What does a protein that normally restrains a toxin offer a binder to hold? The target is a bacterial antitoxin of the HicB family, from a type II toxin-antitoxin system, and the sequence may be just one domain of it. The binder is a nanobody, a single antibody domain that reaches out with three loops, CDR1 to CDR3. Both chains are numbered straight along the sequences shown, not by an antibody scheme.

Target sequence: MSMSLKENIQAIIHRGEQQGYVAECLDINVVTQGETLDDVVYNLQEAVALHLEDENLTEFGLIDHPSILIKFELKFDSVPFLK

Starting nanobody: DVQLVESGGGLVQAGGSLRLSCAASGFTFSSYIMYWGRQAPGKGREWVSGISRSGKKTAYASSVKGRFTISRDNAKNTLYLQMNNLKPEDTALYYCVKASGAYYFRGNYFSPDDYWGQGTQVTVSS

Here is the predicted structure of the unmutated complex.
Amino acid sequence: MSMSLKENIQAIIHRGEQQGYVAECLDINVVTQGETLDDVVYNLQEAVALHLEDENLTEFGLIDHPSILIKFELKFDSVPFLK
Amino acid sequence: DVQLVESGGGLVQAGGSLRLSCAASGFTFSSYIMYWGRQAPGKGREWVSGISRSGKKTAYASSVKGRFTISRDNAKNTLYLQMNNLKPEDTALYYCVKASGAYYFRGNYFSPDDYWGQGTQVTVSS
């Protein structure tokens, strides 16, 4: 376990196999899904809050009151404002 | 040794209420996130509501939010679901589930490590 504590819970959002989105945390056992980006972000926040309630965050390598840092990969040809 | 026994289902008219109970044994109940799942005839399983270990935090599927209330009594090893303003689309077999993690919310994604009870039938007549 690292001696320095992380300020963020890292999560990755990617597209689901058929439609929608999946959010996965790297540091904690949380996976959720949603039909839209807003849905999956909201669901991720709720799932993390449920998972970490009454936990010793130091055992997860986290500071008190960490934020959630979300990484979302877009394919180049899927972004509507690219040239 | 894990056992989850649901009760409190039945036949009720639309607009009515039911309270489901789940008696848990064979594990340290207060150490696990719990949730309710359901399966309507001819459909896949659906996540309904989840509750944190202490019971202080809850989450609901959008289809039941504002009508259903999940709760737990860790001293009695019992999970509850208060269902109000029931609708015909709530007709399903309702399962108490011992969660392996926070692998839930809005969908048919369930961990193979979750433990499901036998379920209690809820039938809402129109």
């Amino acid at each position: 376990m690292s001696m320095s504590l992380k300020e963020n819970i890292q999560a990755i959002i990617h597209r689901g196999e058929q439609q929608g989105y999946v959010a996965e945390c790297l540091d904690i056992n949380v996976v959720t899904q949603g039909e839209t980006l807003d849905d999956v972000v909201y669901n991720l926040q709720e799932a993390v809050a449920l998972h970490l309630e009454d936990e010793n965050l130091t055992e997860f390598g986290l500071i008190d009151h960490p934020s959630i840092l979300i990484k979302f990969e877009l394919k180049f040809d899927s972004v509507p404002f690219l040239k | 040794d894990v056992q989850l026994v649901e009760s409190g289902g039945g036949l009720v008219q639309a607009g009515g209420s039911l309270r489901l109970s789940c008696a848990a044994s064979g594990f340290t109940f207060s150490s696990y996130i719990m949730y309710w799942g359901r399966q309507a005839p001819g459909k896949g399983r659906e996540w309904v509501s989840g509750i944190s270990r202490s019971g202080k935090k809850t989450a609901y599927a959008s289809s039941v939010k504002g009508r259903f209330t999940i709760s737990r009594d860790n001293a009695k090893n019992t999970l509850y679901l208060q269902m109000n303003n029931l609708k015909p689309e709530d007709t399903a077999l309702y399962y108490c589930v011992k969660a392996s993690g926070a692998y839930y919310f809005r969908g048919n994604y369930f961990s193979p490590d979750d433990y499901w009870g036998q379920g209690t039938q809820v039938t809402v007549s129109s």

Now look at the site. The target presents a strand, Asn29 to Gln33, beside a helix whose residues from Tyr42 to His51 face the binder, and then an acidic loop: Glu53, Asp54, Glu55. In the starting model, the binder's CDR2 lies over the end of the helix and the acidic loop, while its CDR3 runs along the strand. All of this, shapes and verdicts alike, comes from calculations on modelled interfaces; nothing has been tested in the laboratory. Each variant below changes the current lead, which is replaced only when a variant is predicted to do better.

## Residues 33, 56 and 103

Is predicted binding tighter or looser after I33N + K56G + Y103L? Looser, so the starting design remains the current lead. In that lead, the binder's Ile33 in CDR1 packs on target Leu50, Lys56 in CDR2 makes a backbone hydrogen bond to Glu53, and Tyr103 in CDR3 packs on Val31. The model finds no dependable arrangement for the variant. One likely contributor is I33N, which puts a polar side chain where a greasy one met leucine.

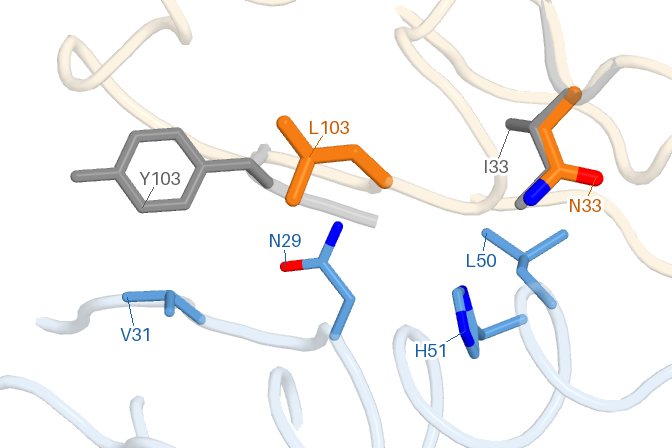
I33N and Y103L near target residues Asn29, Val31, Leu50 and His51, laid onto the earlier design's pose, with the old side chains gray, the new ones orange and the target blue. Throughout, dashed lines are the polar contacts of just the one model drawn; the discussion ignores those that don't recur across predictions.

## Residues 53, 102 and 105

Is predicted binding gained or reduced with R53I + A102W + F105N? Reduced. The binder's Arg53, in CDR2, hydrogen-bonds to the backbone of target His51 and forms a salt bridge with Glu55. In CDR3, Ala102 only grazes the strand and Phe105 packs on Thr32. No replacement contacts can be read with confidence. Isoleucine carries no charge to offer Glu55, which may be part of the trouble.

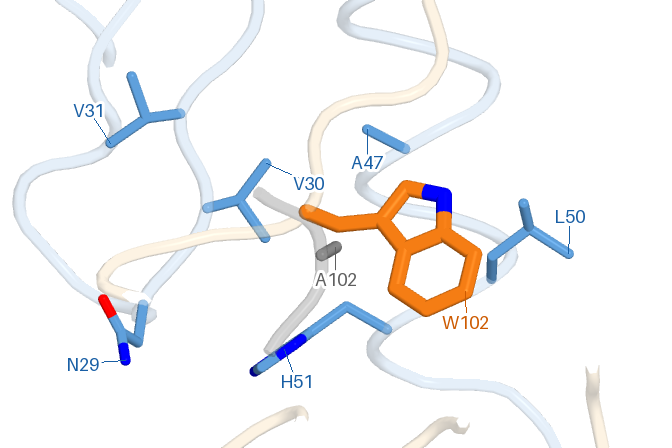
A102W beside target residues Asn29, Val30, Val31, Ala47, Leu50 and His51.

## Residues 56, 57 and 102

Imagine a version of the binder that differs from the current lead only by K56D + K57H + A102G. How would its predicted affinity compare? Lower. In the lead, Lys56 bonds to Glu53 through its backbone, Lys57 packs on Ala49 and Glu53, and Ala102 touches the strand lightly. The variant's own interface is too uncertain to describe. Still, K56D places a negative charge near an already negative loop, and repulsion there is a reasonable suspicion.

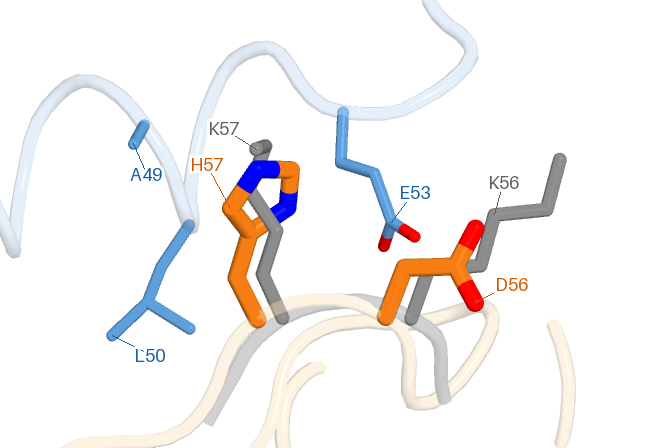
K56D and K57H near target residues Ala49, Leu50 and Glu53.

## Residues 57, 101 and 103

Is the interaction likely to be reinforced by K57L + G101F + Y103K? No, the prediction leaves it about as it was, and the lead stands. Leu57 still packs on Ala49 and Glu53, and adds Leu50. In CDR3, Phe101 finds no steady partner, while Lys103 packs on Asn29 where Tyr103 packed on Val31. Perhaps position 57 tolerates the edit here because leucine still offers greasy surface to this patch.

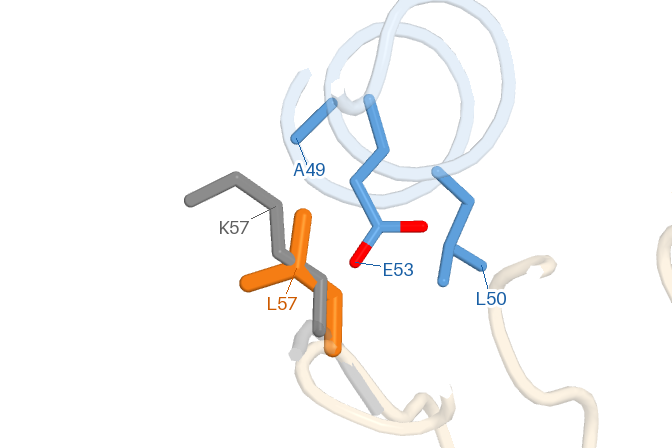
K57L near target residues Ala49, Leu50 and Glu53.

## Residues 53, 54 and 103

Tighter or looser, by prediction, after R53H + S54Y + Y103V? Looser. The lead's Arg53 holds the backbone of His51 and the charge of Glu55; Ser54 hydrogen-bonds to Glu53 and Asp54; Tyr103 packs on Val31. What the new residues do instead, the model cannot say reliably. Histidine is shorter than arginine and mostly uncharged at neutral pH, so it is probably a weaker partner for Glu55.

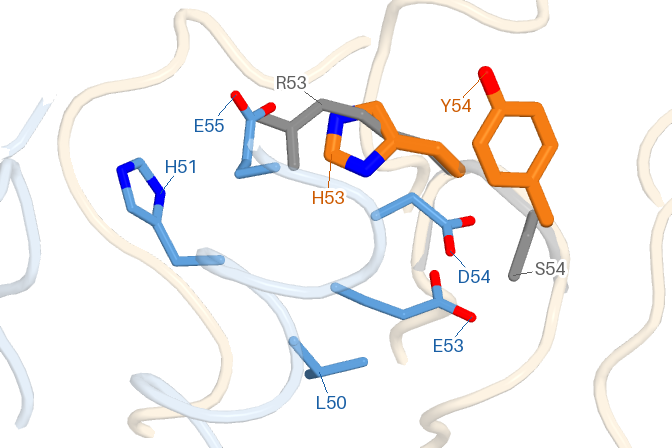
R53H and S54Y near target residues Leu50, His51, Glu53, Asp54 and Glu55, laid onto the earlier design's pose.

## Residues 58, 100 and 107

Would predicted binding be gained or reduced with T58D + S100A + G107L? Reduced, although none of these positions does much in the lead. Thr58 in CDR2 brushes Leu50, Gly107 in CDR3 brushes Gln33, and Ser100 has no steady contact. The variant's placement is unreliable, so the contacts explain little. Leucine is much bulkier than glycine, and crowding at 107 is one possibility.

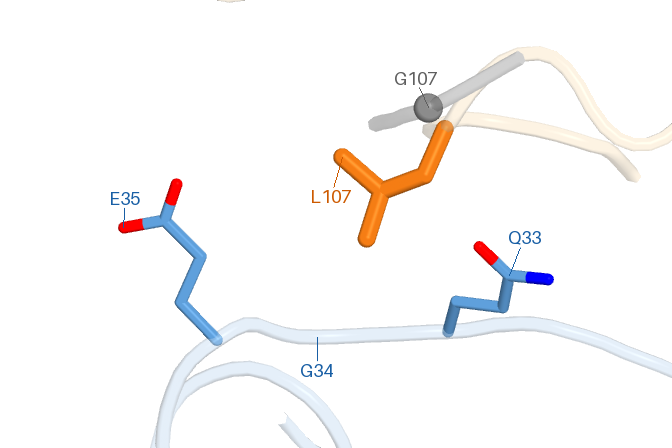
G107L near target residues Gln33, Gly34 and Glu35.

## Residues 52, 100 and 103

Suppose the only differences from the current lead are S52L + S100G + Y103L. How does the predicted affinity compare? It is lower. Ser52, in CDR2, packs on Leu50 and Glu53 and hydrogen-bonds to Glu53; Tyr103 packs on Val31; Ser100 touches nothing steadily. No trustworthy interface emerges for the variant. Leucine may simply be too large for the place where the small serine sits.

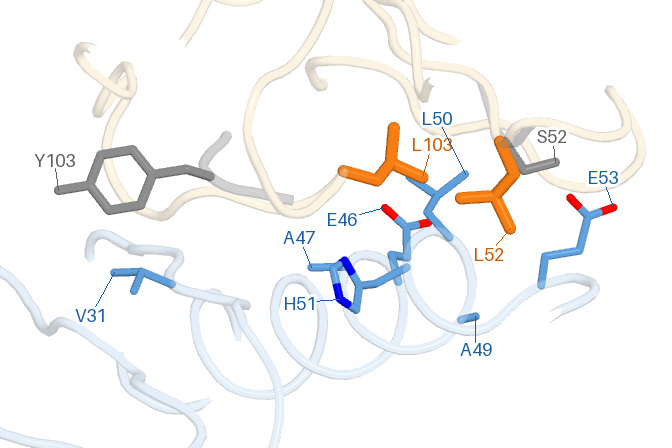
S52L and Y103L near target residues Val31, Glu46, Ala47, Ala49, Leu50, His51 and Glu53, laid onto the earlier design's pose.

## Residues 101, 104 and 105

Is the interaction likely to be reinforced by G101Y + Y104L + F105L? No, it is predicted to stay roughly level, and the lead is kept. Tyr101 gains packing on Asn29 and Val31. Leu104 moves from Leu50 to Asn43, Glu46 and Ala47. Leu105 merely grazes Gln33 and Asn43, where Phe105 packed on Thr32, and the unedited Arg106 loses its packing on Asn43. The backbone hydrogen bond from 104 to Thr32 survives, plausibly because it doesn't depend on the side chain.

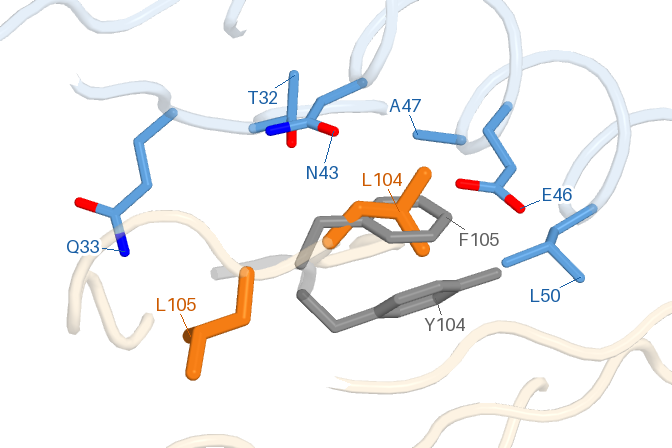
Y104L and F105L near target residues Thr32, Gln33, Asn43, Glu46, Ala47 and Leu50.

## Residues 51, 53 and 105

Does I51M + R53T + F105Y make predicted binding tighter or looser? Looser. Ile51, in CDR2, barely meets Leu50 in the lead, Arg53 engages His51 and Glu55, and Phe105 packs on Thr32. The modelled contacts of the variant can't be trusted. Threonine is short and uncharged, so R53T probably costs the attraction to Glu55.

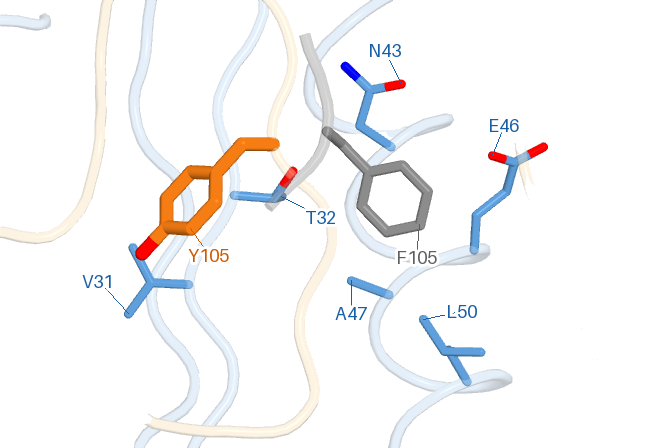
F105Y near target residues Val31, Thr32, Asn43, Glu46, Ala47 and Leu50.

## Residues 53, 103 and 104

Is predicted binding gained or reduced with R53A + Y103F + Y104M? Reduced. Arg53 again loses its long charged side chain, which in the lead reaches His51 and Glu55. Tyr103 packs on Val31, and Tyr104 packs on Leu50 while its backbone bonds to Thr32. The model offers no clear view of what follows. Alanine's lack of charge is a likely handicap, but two other edits share the result.

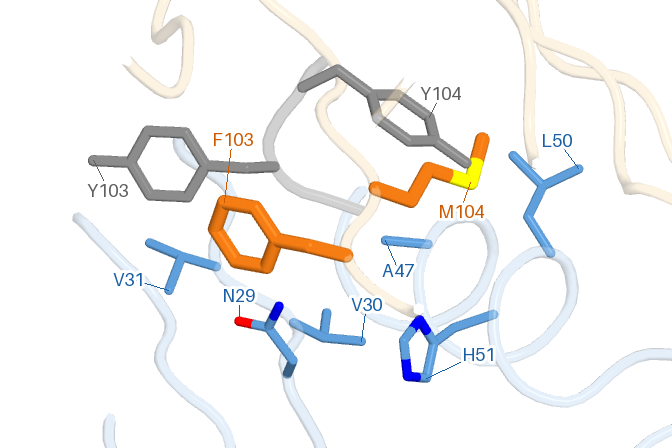
Y103F and Y104M near target residues Asn29, Val30, Val31, Ala47, Leu50 and His51, laid onto the earlier design's pose.

## Residues 51, 103 and 105

Picture the current lead with only I51L + Y103F + F105R changed. How does its predicted affinity compare? It is comparable, so the lead doesn't move. Leu51 brushes Leu50 just as Ile51 did, and Phe103 still packs on Val31. Arg105 packs on Gln33 instead of Thr32. Nearby, Tyr104 gives up Leu50 for Asn43 and a hydrogen bond to Glu46. Y103F may be mild because the aromatic ring remains.

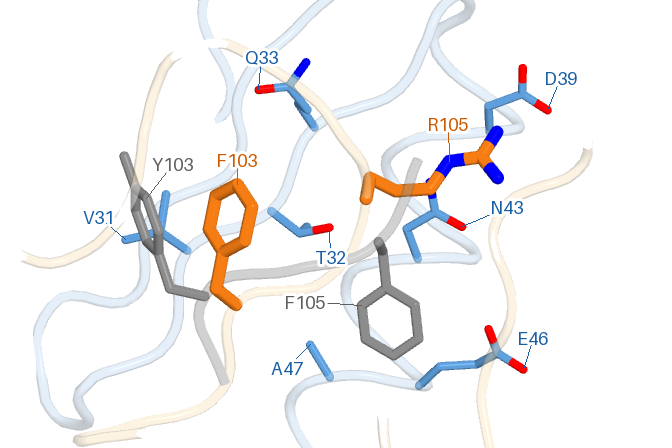
Y103F and F105R near target residues Val31, Thr32, Gln33, Asp39, Asn43, Glu46 and Ala47.

## Residues 54, 100 and 102

Is the interaction likely to be reinforced by S54R + S100D + A102V? Yes, it is predicted to be stronger, and this variant becomes the current lead. Arg54 keeps the backbone bond to Glu53, adds a side-chain hydrogen bond to that residue's backbone, packs on Glu53 and Asp54, and forms a salt bridge with Glu55. Val102 now packs on Asn29 and Val31, while Asp100 has no steady contact. Some packing by Tyr103, Tyr104 and Arg106 is lost. A positive charge facing an acidic loop is the likeliest help, though the three edits arrive together.

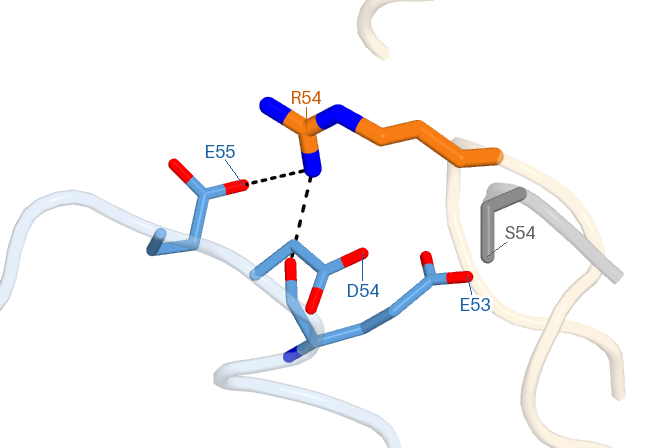
S54R near target residues Glu53, Asp54 and Glu55.

## Residues 33, 52 and 107

Tighter or looser, by prediction, after I33L + S52G + G107A? Much tighter, and the lead changes to this variant. Do the contacts show why? Not really. Leu33 packs on His51 but no longer on Leu50, Gly52 only skims Leu50 and Glu53, where Ser52 packed and hydrogen-bonded, and Ala107 brushes Gln33 as Gly107 did. Elsewhere, backbone hydrogen bonds appear from Lys57 to Glu53 and from Gly101 to Asn29, while Arg53 and Lys56 lose salt bridges to Glu55 and Asp54. The gain can't be assigned to any one edit.

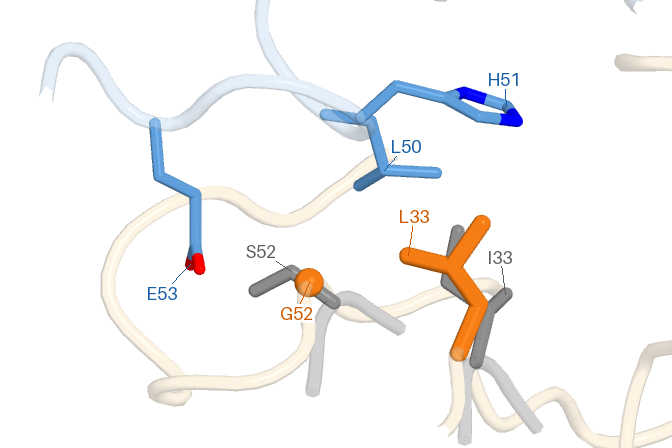
I33L and S52G near target residues Leu50, His51 and Glu53.

## Residues 58, 106 and 107

Is predicted binding gained or reduced with T58N + R106G + A107G? Reduced, and by a large margin. In the current lead, Arg106 in CDR3 hydrogen-bonds to Asn43 and forms a salt bridge with Glu46. Gly106 has only a backbone bond to Gln33. Asn58 and Gly107 still just graze the target. Arg53 regains its salt bridge with Glu55, yet the prediction falls anyway. The missing charge opposite Glu46 is the plainest suspect.

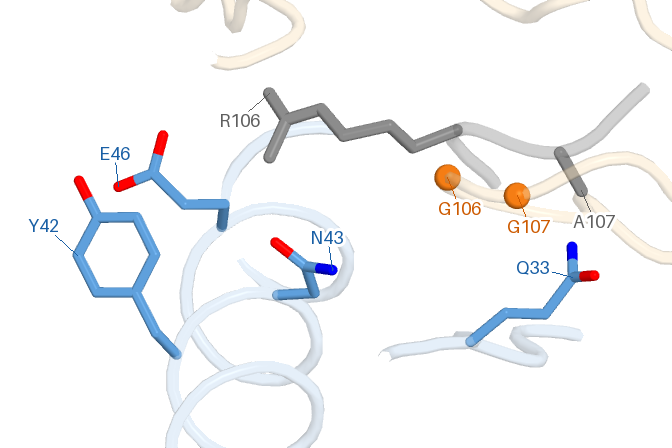
R106G and A107G near target residues Gln33, Tyr42, Asn43 and Glu46.

## Residues 33, 58 and 106

What if the current lead differed only by L33I + T58N + R106G? How would its predicted affinity compare? Far lower. Ile33 packs on Leu50 rather than His51, and Asn58 does little, as Thr58 did. Gly106 merely grazes Gln33, so the links to Asn43 and Glu46 are gone. Phe105 also loses its packing on Thr32. Again, the lost positive charge at 106 is a sensible explanation, but not an isolated one.

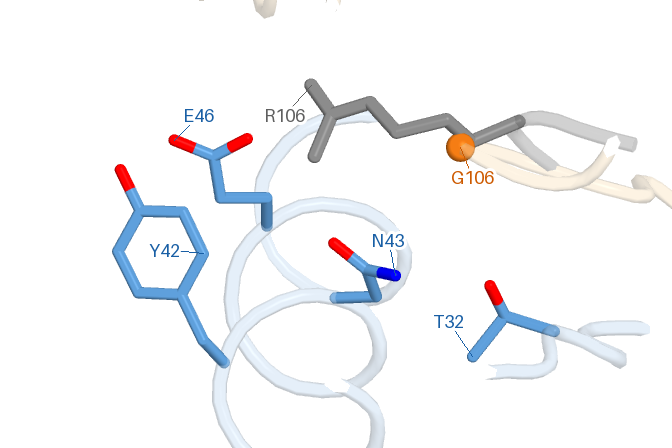
R106G near target residues Thr32, Tyr42, Asn43 and Glu46.

## Residues 57, 105 and 107

Is the interaction likely to be reinforced by K57L + F105I + A107G? No, it is predicted to be badly undermined. Phe105 is now a broad contact: it packs on Thr32, Asn43, Glu46, Ala47 and Leu50, with backbone hydrogen bonds to Val31 and Thr32. Lys57 packs on Ala49, Leu50 and Glu53. The variant's own contacts are unclear. Isoleucine lacks the large flat ring, and probably can't cover as much of the target.

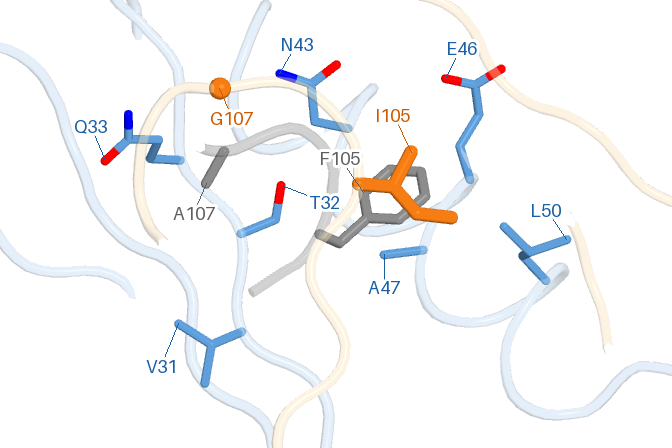
F105I and A107G near target residues Val31, Thr32, Gln33, Asn43, Glu46, Ala47 and Leu50.

## Residues 54, 101 and 106

Does R54Q + G101S + R106T give tighter or looser predicted binding? Much looser. The lead's Arg54 has a salt bridge with Glu55, Arg106 has one with Glu46, and the backbone of Gly101 bonds to Asn29. No reliable picture of the altered interface is available. But glutamine and threonine are both uncharged, so two attractions to acidic target residues are probably lost at once.

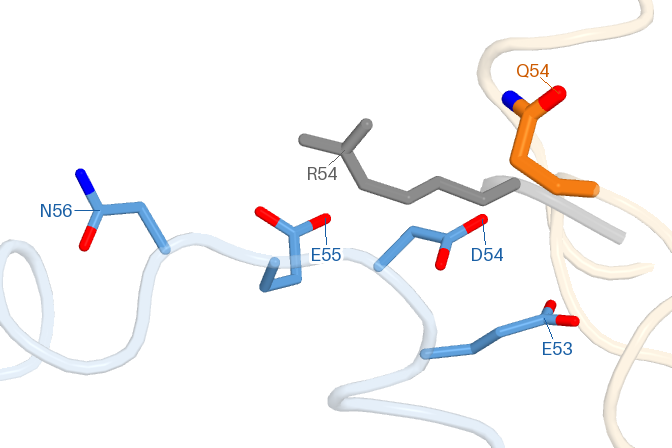
R54Q near target residues Glu53, Asp54, Glu55 and Asn56.

## Residues 51, 103 and 105, revisited

Is predicted binding gained or reduced with I51L + Y103R + F105L? Reduced, heavily. Leu51 is as marginal as Ile51. Arg103 hydrogen-bonds to Asn29, but the backbone pairing with Asn29 and Val31 and the packing on His51 disappear. Leu105 keeps Glu46, Ala47 and the bond to Thr32, and loses its other contacts. Leucine's smaller, ringless side chain fits that shrinkage, though Y103R may matter as much.

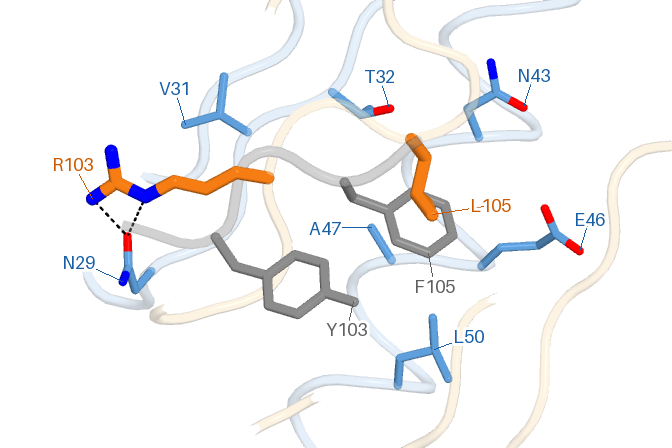
Y103R and F105L near target residues Asn29, Val31, Thr32, Asn43, Glu46, Ala47 and Leu50.

## Residues 33, 52 and 102

Take the current lead and change only L33I + G52S + V102G. How does its predicted affinity compare? Far lower. Leu33 packs on His51, Gly52 barely reaches Leu50 and Glu53, and Val102 packs on Asn29 and Val31. The replacements can't be placed with confidence. Glycine has no side chain to press against the strand, which may explain part of the drop.

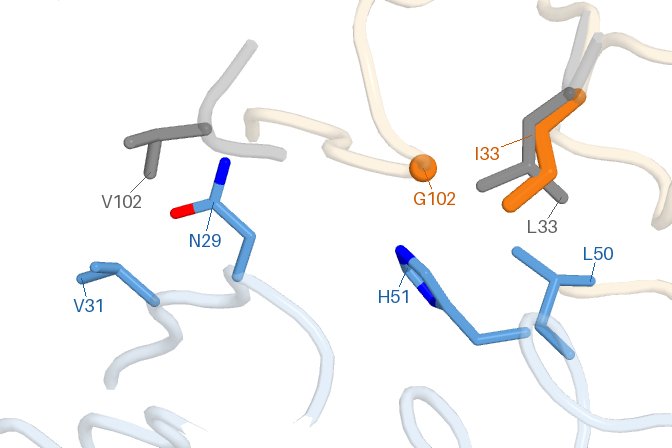
L33I and V102G near target residues Asn29, Val31, Leu50 and His51, laid onto the earlier design's pose.

## The design that remains

Which design stands at the end? The one that joins S54R + S100D + A102V with I33L + S52G + G107A. It is predicted to bind far better than the start, and its modelled interface deserves moderate confidence.

Final nanobody: DVQLVESGGGLVQAGGSLRLSCAASGFTFSSYLMYWGRQAPGKGREWVSGIGRRGKKTAYASSVKGRFTISRDNAKNTLYLQMNNLKPEDTALYYCVKADGVYYFRANYFSPDDYWGQGTQVTVSS

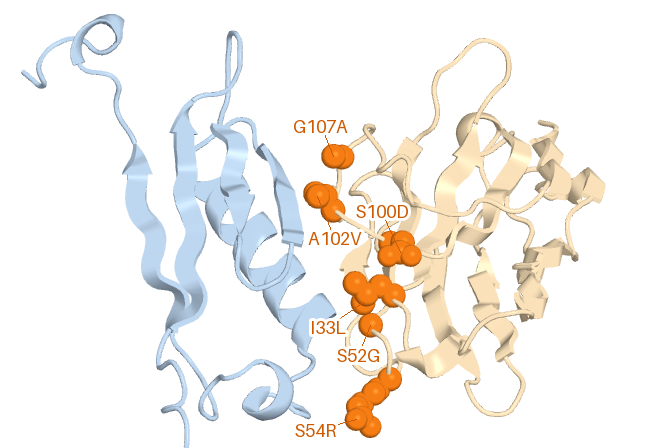
The whole final complex, with the target pale blue, the binder pale orange and the side chains that differ from the start as orange spheres.

## What this target wants

So what do the predictions favor? First, positive charge towards the acidic loop. Arginine at 54 appears in the improved designs, while tyrosine and glutamine there accompany losses. Arg53 is replaced four times, always with a worse result. Near the helix, Arg106 looks just as valuable: glycine and threonine both come with large losses.

Along the strand, CDR3 needs a good fit. Valine suits 102, while glycine and tryptophan both fall in weaker variants. Phenylalanine at 105 is the broadest contact in the final model, and isoleucine and leucine accompany steep drops there, even though leucine and arginine seemed harmless in the starting design. The backbones of 101, 103 and 105 also hold the strand, so edits there may disturb more than a side chain.

In CDR1 and CDR2, the predictions favor leucine at 33 and glycine at 52, for reasons the contacts leave open. What is best avoided? Asparagine at 33, leucine at 52 and acidic residues at 56 or 58 all sit in losing variants. Every variant carries three edits, so these are well-grounded suspicions about single positions, not proofs.